# Side chains at the interface of a minibinder and an ATP synthase subunit

Our target is A-type ATP synthase subunit E from a Candidatus Bathyarchaeota archaeon.

Target sequence: MFKNTSENRVKKIYDYIQEELNKQYSKIMLDAEEKAQEIISEATANAKSLYLEKIDEIKNEFNKIKNKSIAEAEFNAKQKILKQKNELIHSIFDCALSKLKQYITTDVYVKFLEKSLMEIALNTRSGKIEILLCDSDTIISENIIKALEEKINHKLNTDVSFIISQEKIRAAGGFIARCADGKISYNYTFEAILDRIKEPLRPVVSKILFE

Starting binder: GDDDDIREELIERFRKAAKALRKALKKMQKKGDDDGDEADAREALIEIIDVLIDMVLEAPSDDDDDDD

Predicted starting complex, target first:
């Protein structure tokens, strides 16, 4: 077993050198691995930070779009409400006109004629007043008009003459009066009277109902 | 005159009915569909329409009938 002591000694030295080389090689590889892990870890942390920053940017962009969409919807809703308020006001007046048609066959309608013709007689004082009745009018006769003429002339001390025209008008109710050879015309149709009432009342209705 | 008094009375009726309608509509917005609030709104609308009819006709309150 000790026949080759010199060879055994050389082999020991050779093995020692190989082991030292392997230790140095292993140390270089471990240092490289450790540096590589540090580079990967830092790159991973930077990528995570960039990812979170990108998520925040997307979240902020989404919130801006959402807030703009809500503001537009609120503005559009306010515009619709204003339009509906105006439509309600118009519907009220249209409903009133529709119900007024039911009154042309009543005694209240004769009182309306008397009152309206009294106003006209006060303005004209004398002369021929031509009355154009609605084609739907079934109550107003020459006898009623003559009675009104006498009553009004007596009460107001006027000298007017009421004449029912052959010409009829298309209206829900009321009449048109022509005076002074047609130079002066009084529109007492329900539509015209409602229009005269509607415009002064429109701001009041809008203020009271919706403000 | 008498016509001015009637018109002022009709305008006041109109204001009252418009305020009643506003009150009923506001209640319906806050509480949802309450049958009592809907009936109040309907009554106020009817009164507004009746006042407009009376304004057009200038119907006197029944003075001639009361003199009997």
């Amino acid at each position: 077993m000790f026949k080759n002591t010199s060879e055994n000694r050389v082999k020991k030295i050779y093995d020692y050198i190989q082991e030292e080389l392997n230790k140095q090689y292993s140390k270089i590889m471990l240092d490289a691995e450790e540096k590589a892990q540090e580079i990967i870890s830092e790159a991973t942390a930077n990528a995570k930070s960039l990812y979170l920053e990108k998520i925040d940017e997307i979240k902020n962009e989404f919130n801006k779009i959402k807030n703009k969409s809500i503001a537009e919807a609120e503005f559009n809703a306010k515009q619709k409400i204003l339009k509906q308020k105006n439509e309600l006001i118009h519907s009220i007046f249209d409903c009133a006109l529709s119900k007024l048609k039911q009154y042309i066959t009543t005694d209240v309608y004769v009182k309306f004629l008397e009152k309206s013709l009294m106003e006209i007689a006060l303005n004209t004082r004398s002369g021929k007043i031509e009355i154009l009745l609605c084609d739907s009018d079934t109550i107003i006769s020459e006898n009623i008009i003559k009675a009104l003429e006498e009553k009004i002339n007596h009460k107001l001390n006027t000298d007017v003459s009421f004449i029912i025209s052959q010409e009829k008008i298309r209206a829900a109710g009321g009449f048109i009066a022509r005076c002074a050879d047609g130079k002066i015309s009084y529109n007492y149709t329900f539509e015209a009277i409602l229009d005269r009432i509607k415009e002064p009342l429109r701001p009041v209705v809008s203020k009271i109902l919706f403000e | 005159g008498d016509d001015d008094d009637i018109r002022e009375e009709l305008i006041e009726r109109f204001r009252k009915a418009a305020k009643a309608l506003r009150k009923a509509l506001k209640k319906m917005q806050k509480k949802g569909d309450d049958d009592g609030d809907e009936a109040d709104a309907r009554e106020a609308l009817i009164e507004i329409i009746d006042v407009l009819i009376d304004m057009v006709l200038e119907a006197p309150s029944d003075d001639d009938d009361d003199d009997d």

Nobody has measured binding here; every structure and effect we discuss comes from a prediction model.

## The target's C-terminal end

We begin with F14K, which the model finds far less likely to bind than the starting binder, our working design. F14, in the binder's first helix, rests against the target's L201 and V205. With lysine, the binder cannot be placed reliably, probably because a charged side chain suits this greasy surface poorly.

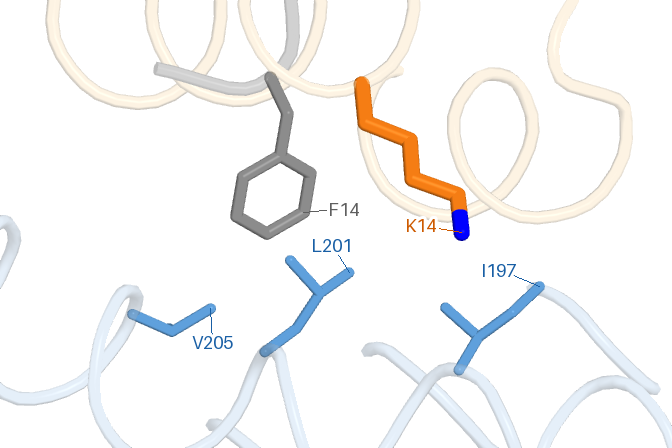
F14K overlaid on the earlier pose near target I197, L201 and V205, with the old side chain gray, the new one orange and target residues blue. These views use one predicted model apiece and draw its polar contacts as dashes; only those that persist from model to model count as bonds in the text.

## Around the target's F112 and K115

Moving to the binder's second helix, E58D leaves the prediction about level, and we set it aside. The shorter acid loses the salt bridge to target K115 but keeps the backbone hydrogen bond, and still sits near the like-charged E119. That salt bridge appears dispensable.

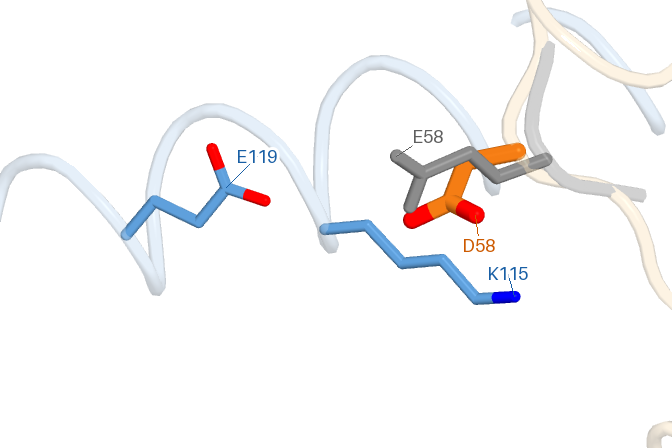
E58D beside target K115 and E119.

Next door, L57V is expected to hurt. Leucine reaches into a pocket lined by the target's L100, Y103, V108, F112 and F190, whereas valine meets only V108. Both are hydrophobic, so the likely problem is reach.

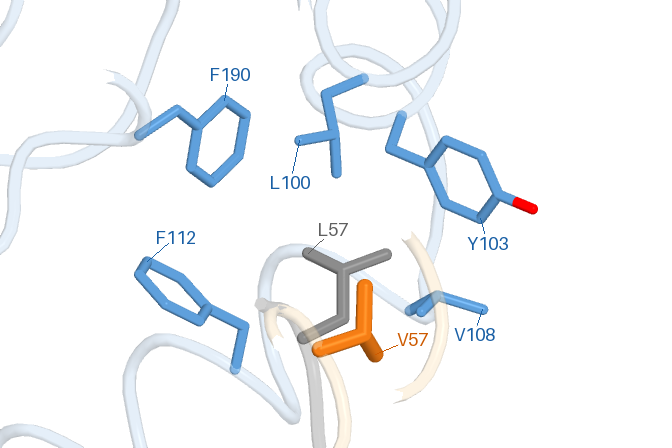
L57V with target L100, Y103, V108, F112 and F190.

## The binder's first helix and target I208

I6Y+F14W+A18E+L21Y comes out far behind in the prediction. Binder I6 had no steady contact, but F14, A18 and L21 covered the target's L201, V205, I208 and L209. Now no dependable arrangement emerges. Extra bulk or a charge against this nonpolar strip could be responsible, though we cannot single out a swap.

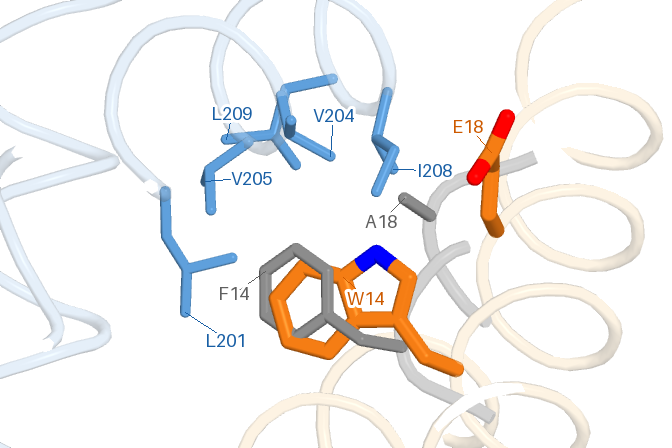
F14W and A18E near target L201, V204, V205, I208 and L209.

With A18N+L45I, the predicted chance of binding hardly moves, so the working design stays. Asparagine keeps target I208 but gives up L209. On the second helix, leucine lay against target I92, while isoleucine just grazes it and L88. Binder R22 picks up side contact with I208, perhaps offsetting these losses.

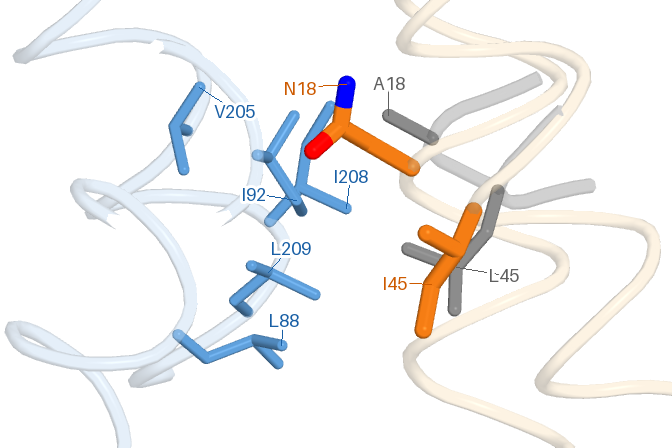
A18N and L45I with target L88, I92, V205, I208 and L209.

A18L makes binding more likely, by the model, and gives us a new working design. Alanine touched the target's I208 and L209; leucine trades L209 for V204 and V205. A larger nonpolar side chain seems to fill this space better, and here the swap acts alone.

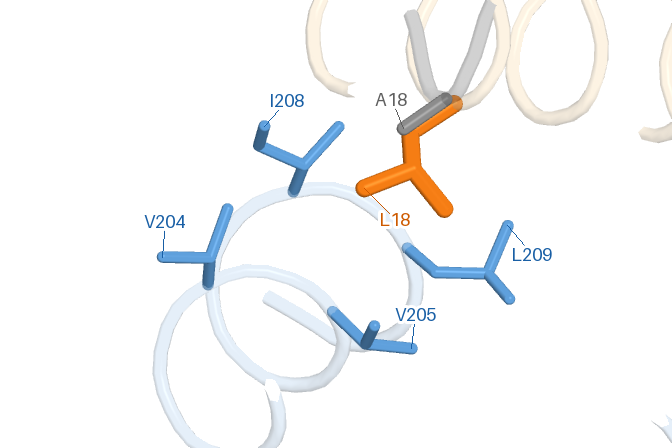
A18L among target V204, V205, I208 and L209.

## Across both binder helices

The prediction puts R15H+I46M+M55E+L57I far behind. Histidine keeps target I208 and adds V204, which binder L18 loses. Position 46 only brushes target K99, before and after. Isoleucine at 57 lets go of target Y103, and glutamate at 55 keeps I197 but loses L201. An acid against that hydrophobic patch is a plausible culprit, though it is not tested separately.

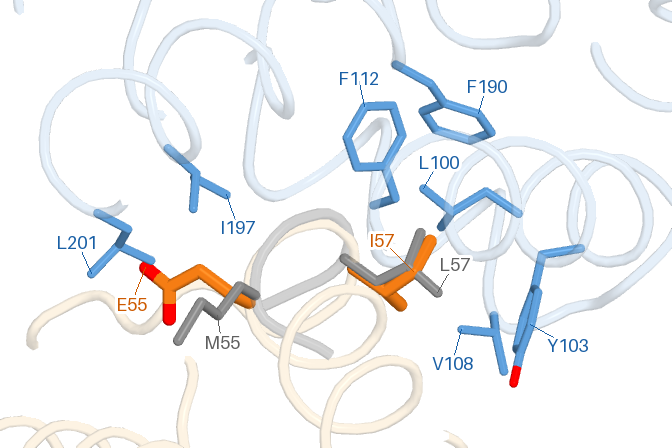
L57I and M55E with target L100, Y103, F112, F190, I197 and L201.

F14L+L25N+V56K+L57K is expected to hurt badly. Binder L25 had no lasting target contact, and F14L removes the ring from target L201 and V205. Binder V56 nestled among the target's L100, F190, I193 and L194, beside the pocket that holds L57. The model cannot settle on a complex, as we might expect when lysines replace buried hydrophobic groups.

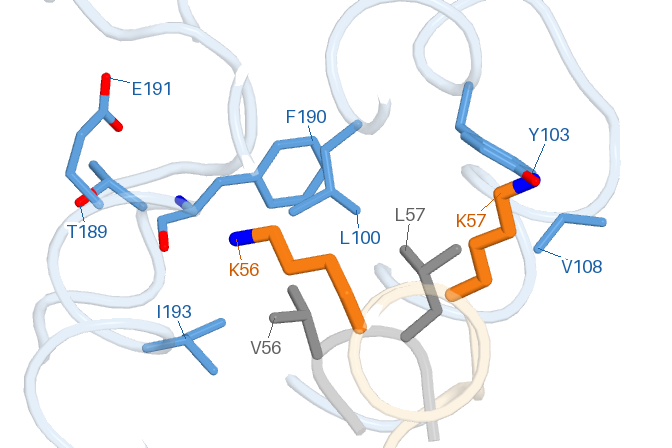
V56K and L57K overlaid on the earlier pose near target L100, Y103, V108, F190 and I193.

What about R15V? By the model, it is much less likely to bind. The binder's arginine leaned on target I208, and with valine the placement becomes uncertain. Perhaps a short, branched residue lacks the reach or unsettles the helix, but that modest contact does not explain so large a drop.

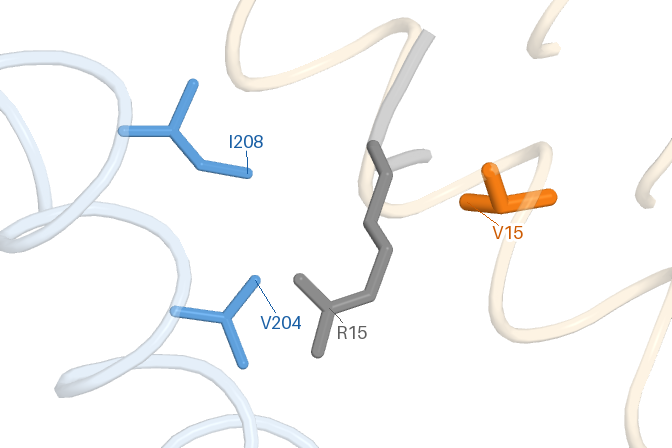
R15V overlaid on the earlier pose beside target V204 and I208.

F14W+V56T also falls far behind in the prediction. Tryptophan still meets target L201 and V205, while threonine keeps L100, F190 and I193 but loses L194. Binder L18 and M55 slip off target V204 and L201, respectively. The hydroxyl may be costly to bury, or the bigger ring may displace its neighbors; this step cannot tell us which.

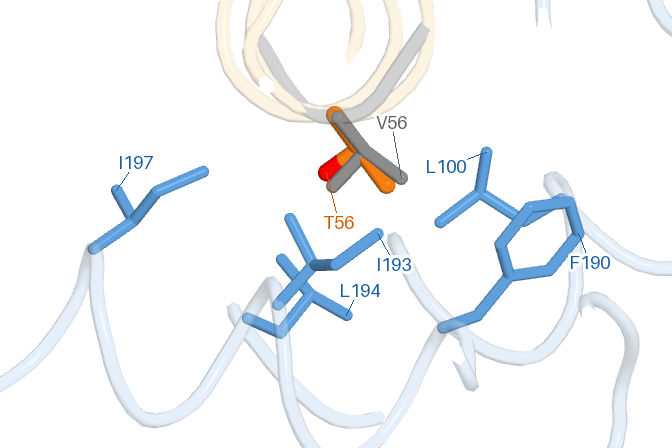
V56T among target L100, F190, I193, L194 and I197.

## Target L100 and the binder's tail

I53V+D64I comes out ahead in the prediction and becomes the working design. Valine keeps isoleucine's target partners, K99, L100 and Y103, and adds A96. In the binder's tail, D64 had no stable partner, but isoleucine finds target I197, and binder P60 settles against target F112 and Y188. A snugger helix, an anchored tail or both could explain the gain.

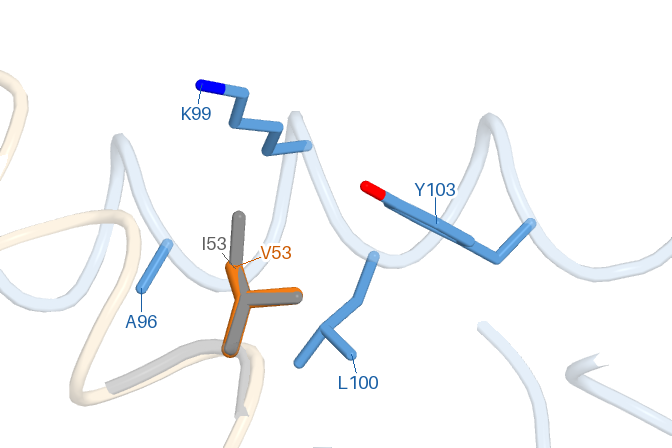
I53V with target A96, K99, L100 and Y103.

At the same helix position, V53F is expected to do serious harm. The ring keeps target K99 and L100 and reaches I104, but loses A96 and Y103. Notice the neighbors: binder L57 loses target Y103 and F190, and binder P60 loses F112. This site apparently accommodates valine or isoleucine, while phenylalanine pushes the surroundings out of place.

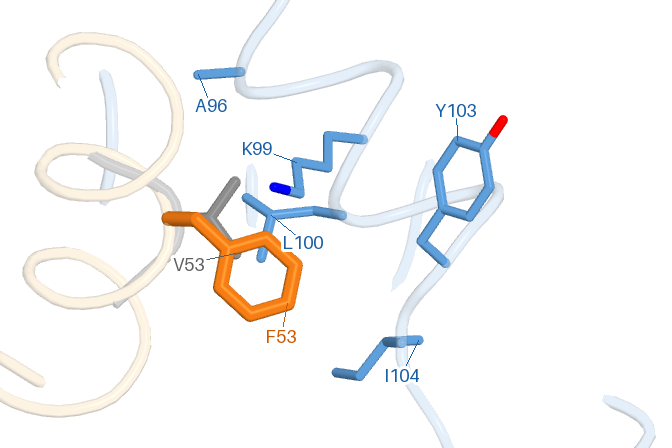
V53F with target A96, K99, L100, Y103 and I104.

## The edges of the interface

R15F+E58Y makes little difference to the prediction and is not kept. Phenylalanine holds target I208 and adds V204, so arginine's charge seems unnecessary. Tyrosine exchanges the backbone hydrogen bond to target K115 for contact with V108. Meanwhile, binder L18 loses V204, M55 loses L201, and R22 loses its hydrogen bond to I208's backbone. Gains and losses may simply cancel.

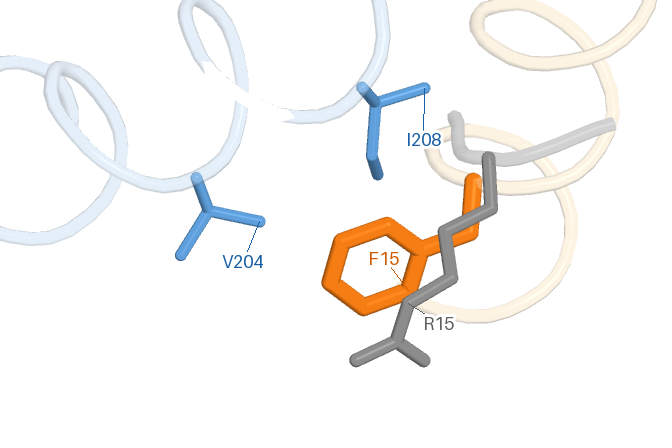
R15F beside target V204 and I208.

## The target's aromatic pocket and the P200 region

For M55L+L57W+D62G+D66P, the model finds binding more likely, and we carry all four swaps forward. Tryptophan meets the same target pocket residues as leucine, presumably filling the space more fully. Leucine at 55 keeps target I197 but loses L201. In the tail, glycine removes an acid near target E119 and skims R196 and I197, while proline turns the unengaged position 66 into a contact with target P200, L201 and V204.

Elsewhere, binder D3 gains a salt bridge to target K115 and binder P60 a backbone hydrogen bond to R196, although V53 loses A96 and Y103, and E58 its bond to K115. No single swap can claim the credit.

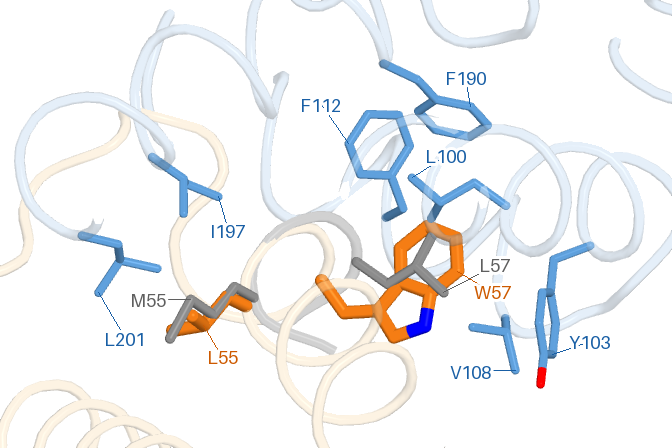
L57W and M55L with target L100, Y103, V108, F112, F190, I197 and L201.

D3I+F14K+R15K+V56A leaves the binder far less likely to bind, by the model. It removes the acid paired with target K115, puts lysine against L201, V204 and V205, changes the side chain resting on I208, and shrinks the one beside L100 and F190. No trustworthy complex results. F14K was damaging alone, so it may be enough to account for this.

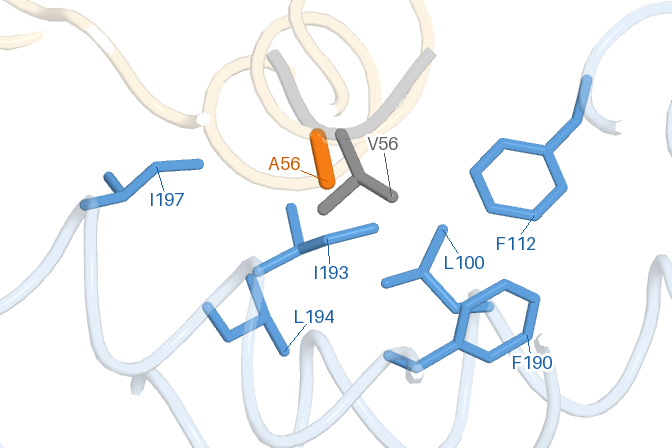
V56A among target L100, F112, F190, I193, L194 and I197.

## What the target asks of a binder

Our best design combines A18L+I53V+M55L+L57W+D62G+D64I+D66P. It comes out far ahead of the start in the prediction, with a confidently modelled interface.

Final sequence: GDDDDIREELIERFRKALKALRKALKKMQKKGDDDGDEADAREALIEIIDVLVDLVWEAPSGDIDPDD

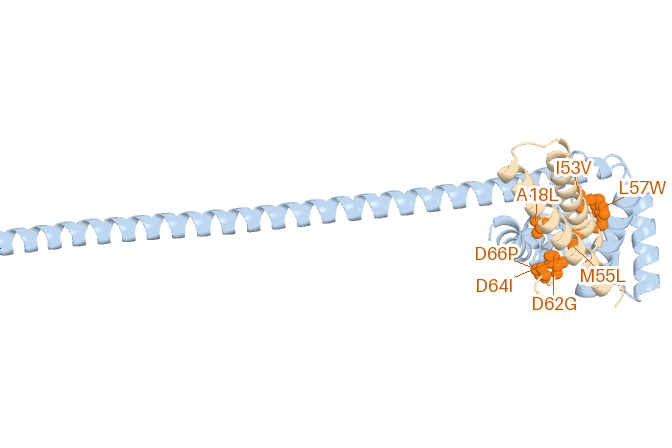
The final complex, with the target pale blue, the binder pale orange and side chains changed from the start as orange spheres.

The predictions favor broad hydrophobic coverage. On the binder's first helix, that means phenylalanine at 14 and leucine at 18 against the target's V204, V205 and their neighbors, with a sizable side chain at 15 reaching I208. On the second, it means a compact aliphatic residue at 53, valine at 56, and leucine or tryptophan at 57 for the pocket around target F112 and F190.

The favored tail lays I64 and P66 over the target's I197-to-V204 stretch, though those swaps arrive only alongside others. Polar contacts complete the rim, including binder D3 with target K115 and binder D50 with target K99.

The model argues against lysine at 14, valine at 15 or 57, and phenylalanine at 53. Less directly, it also warns against charged or polar side chains at 55 through 57, where the target offers mostly hydrophobic surface.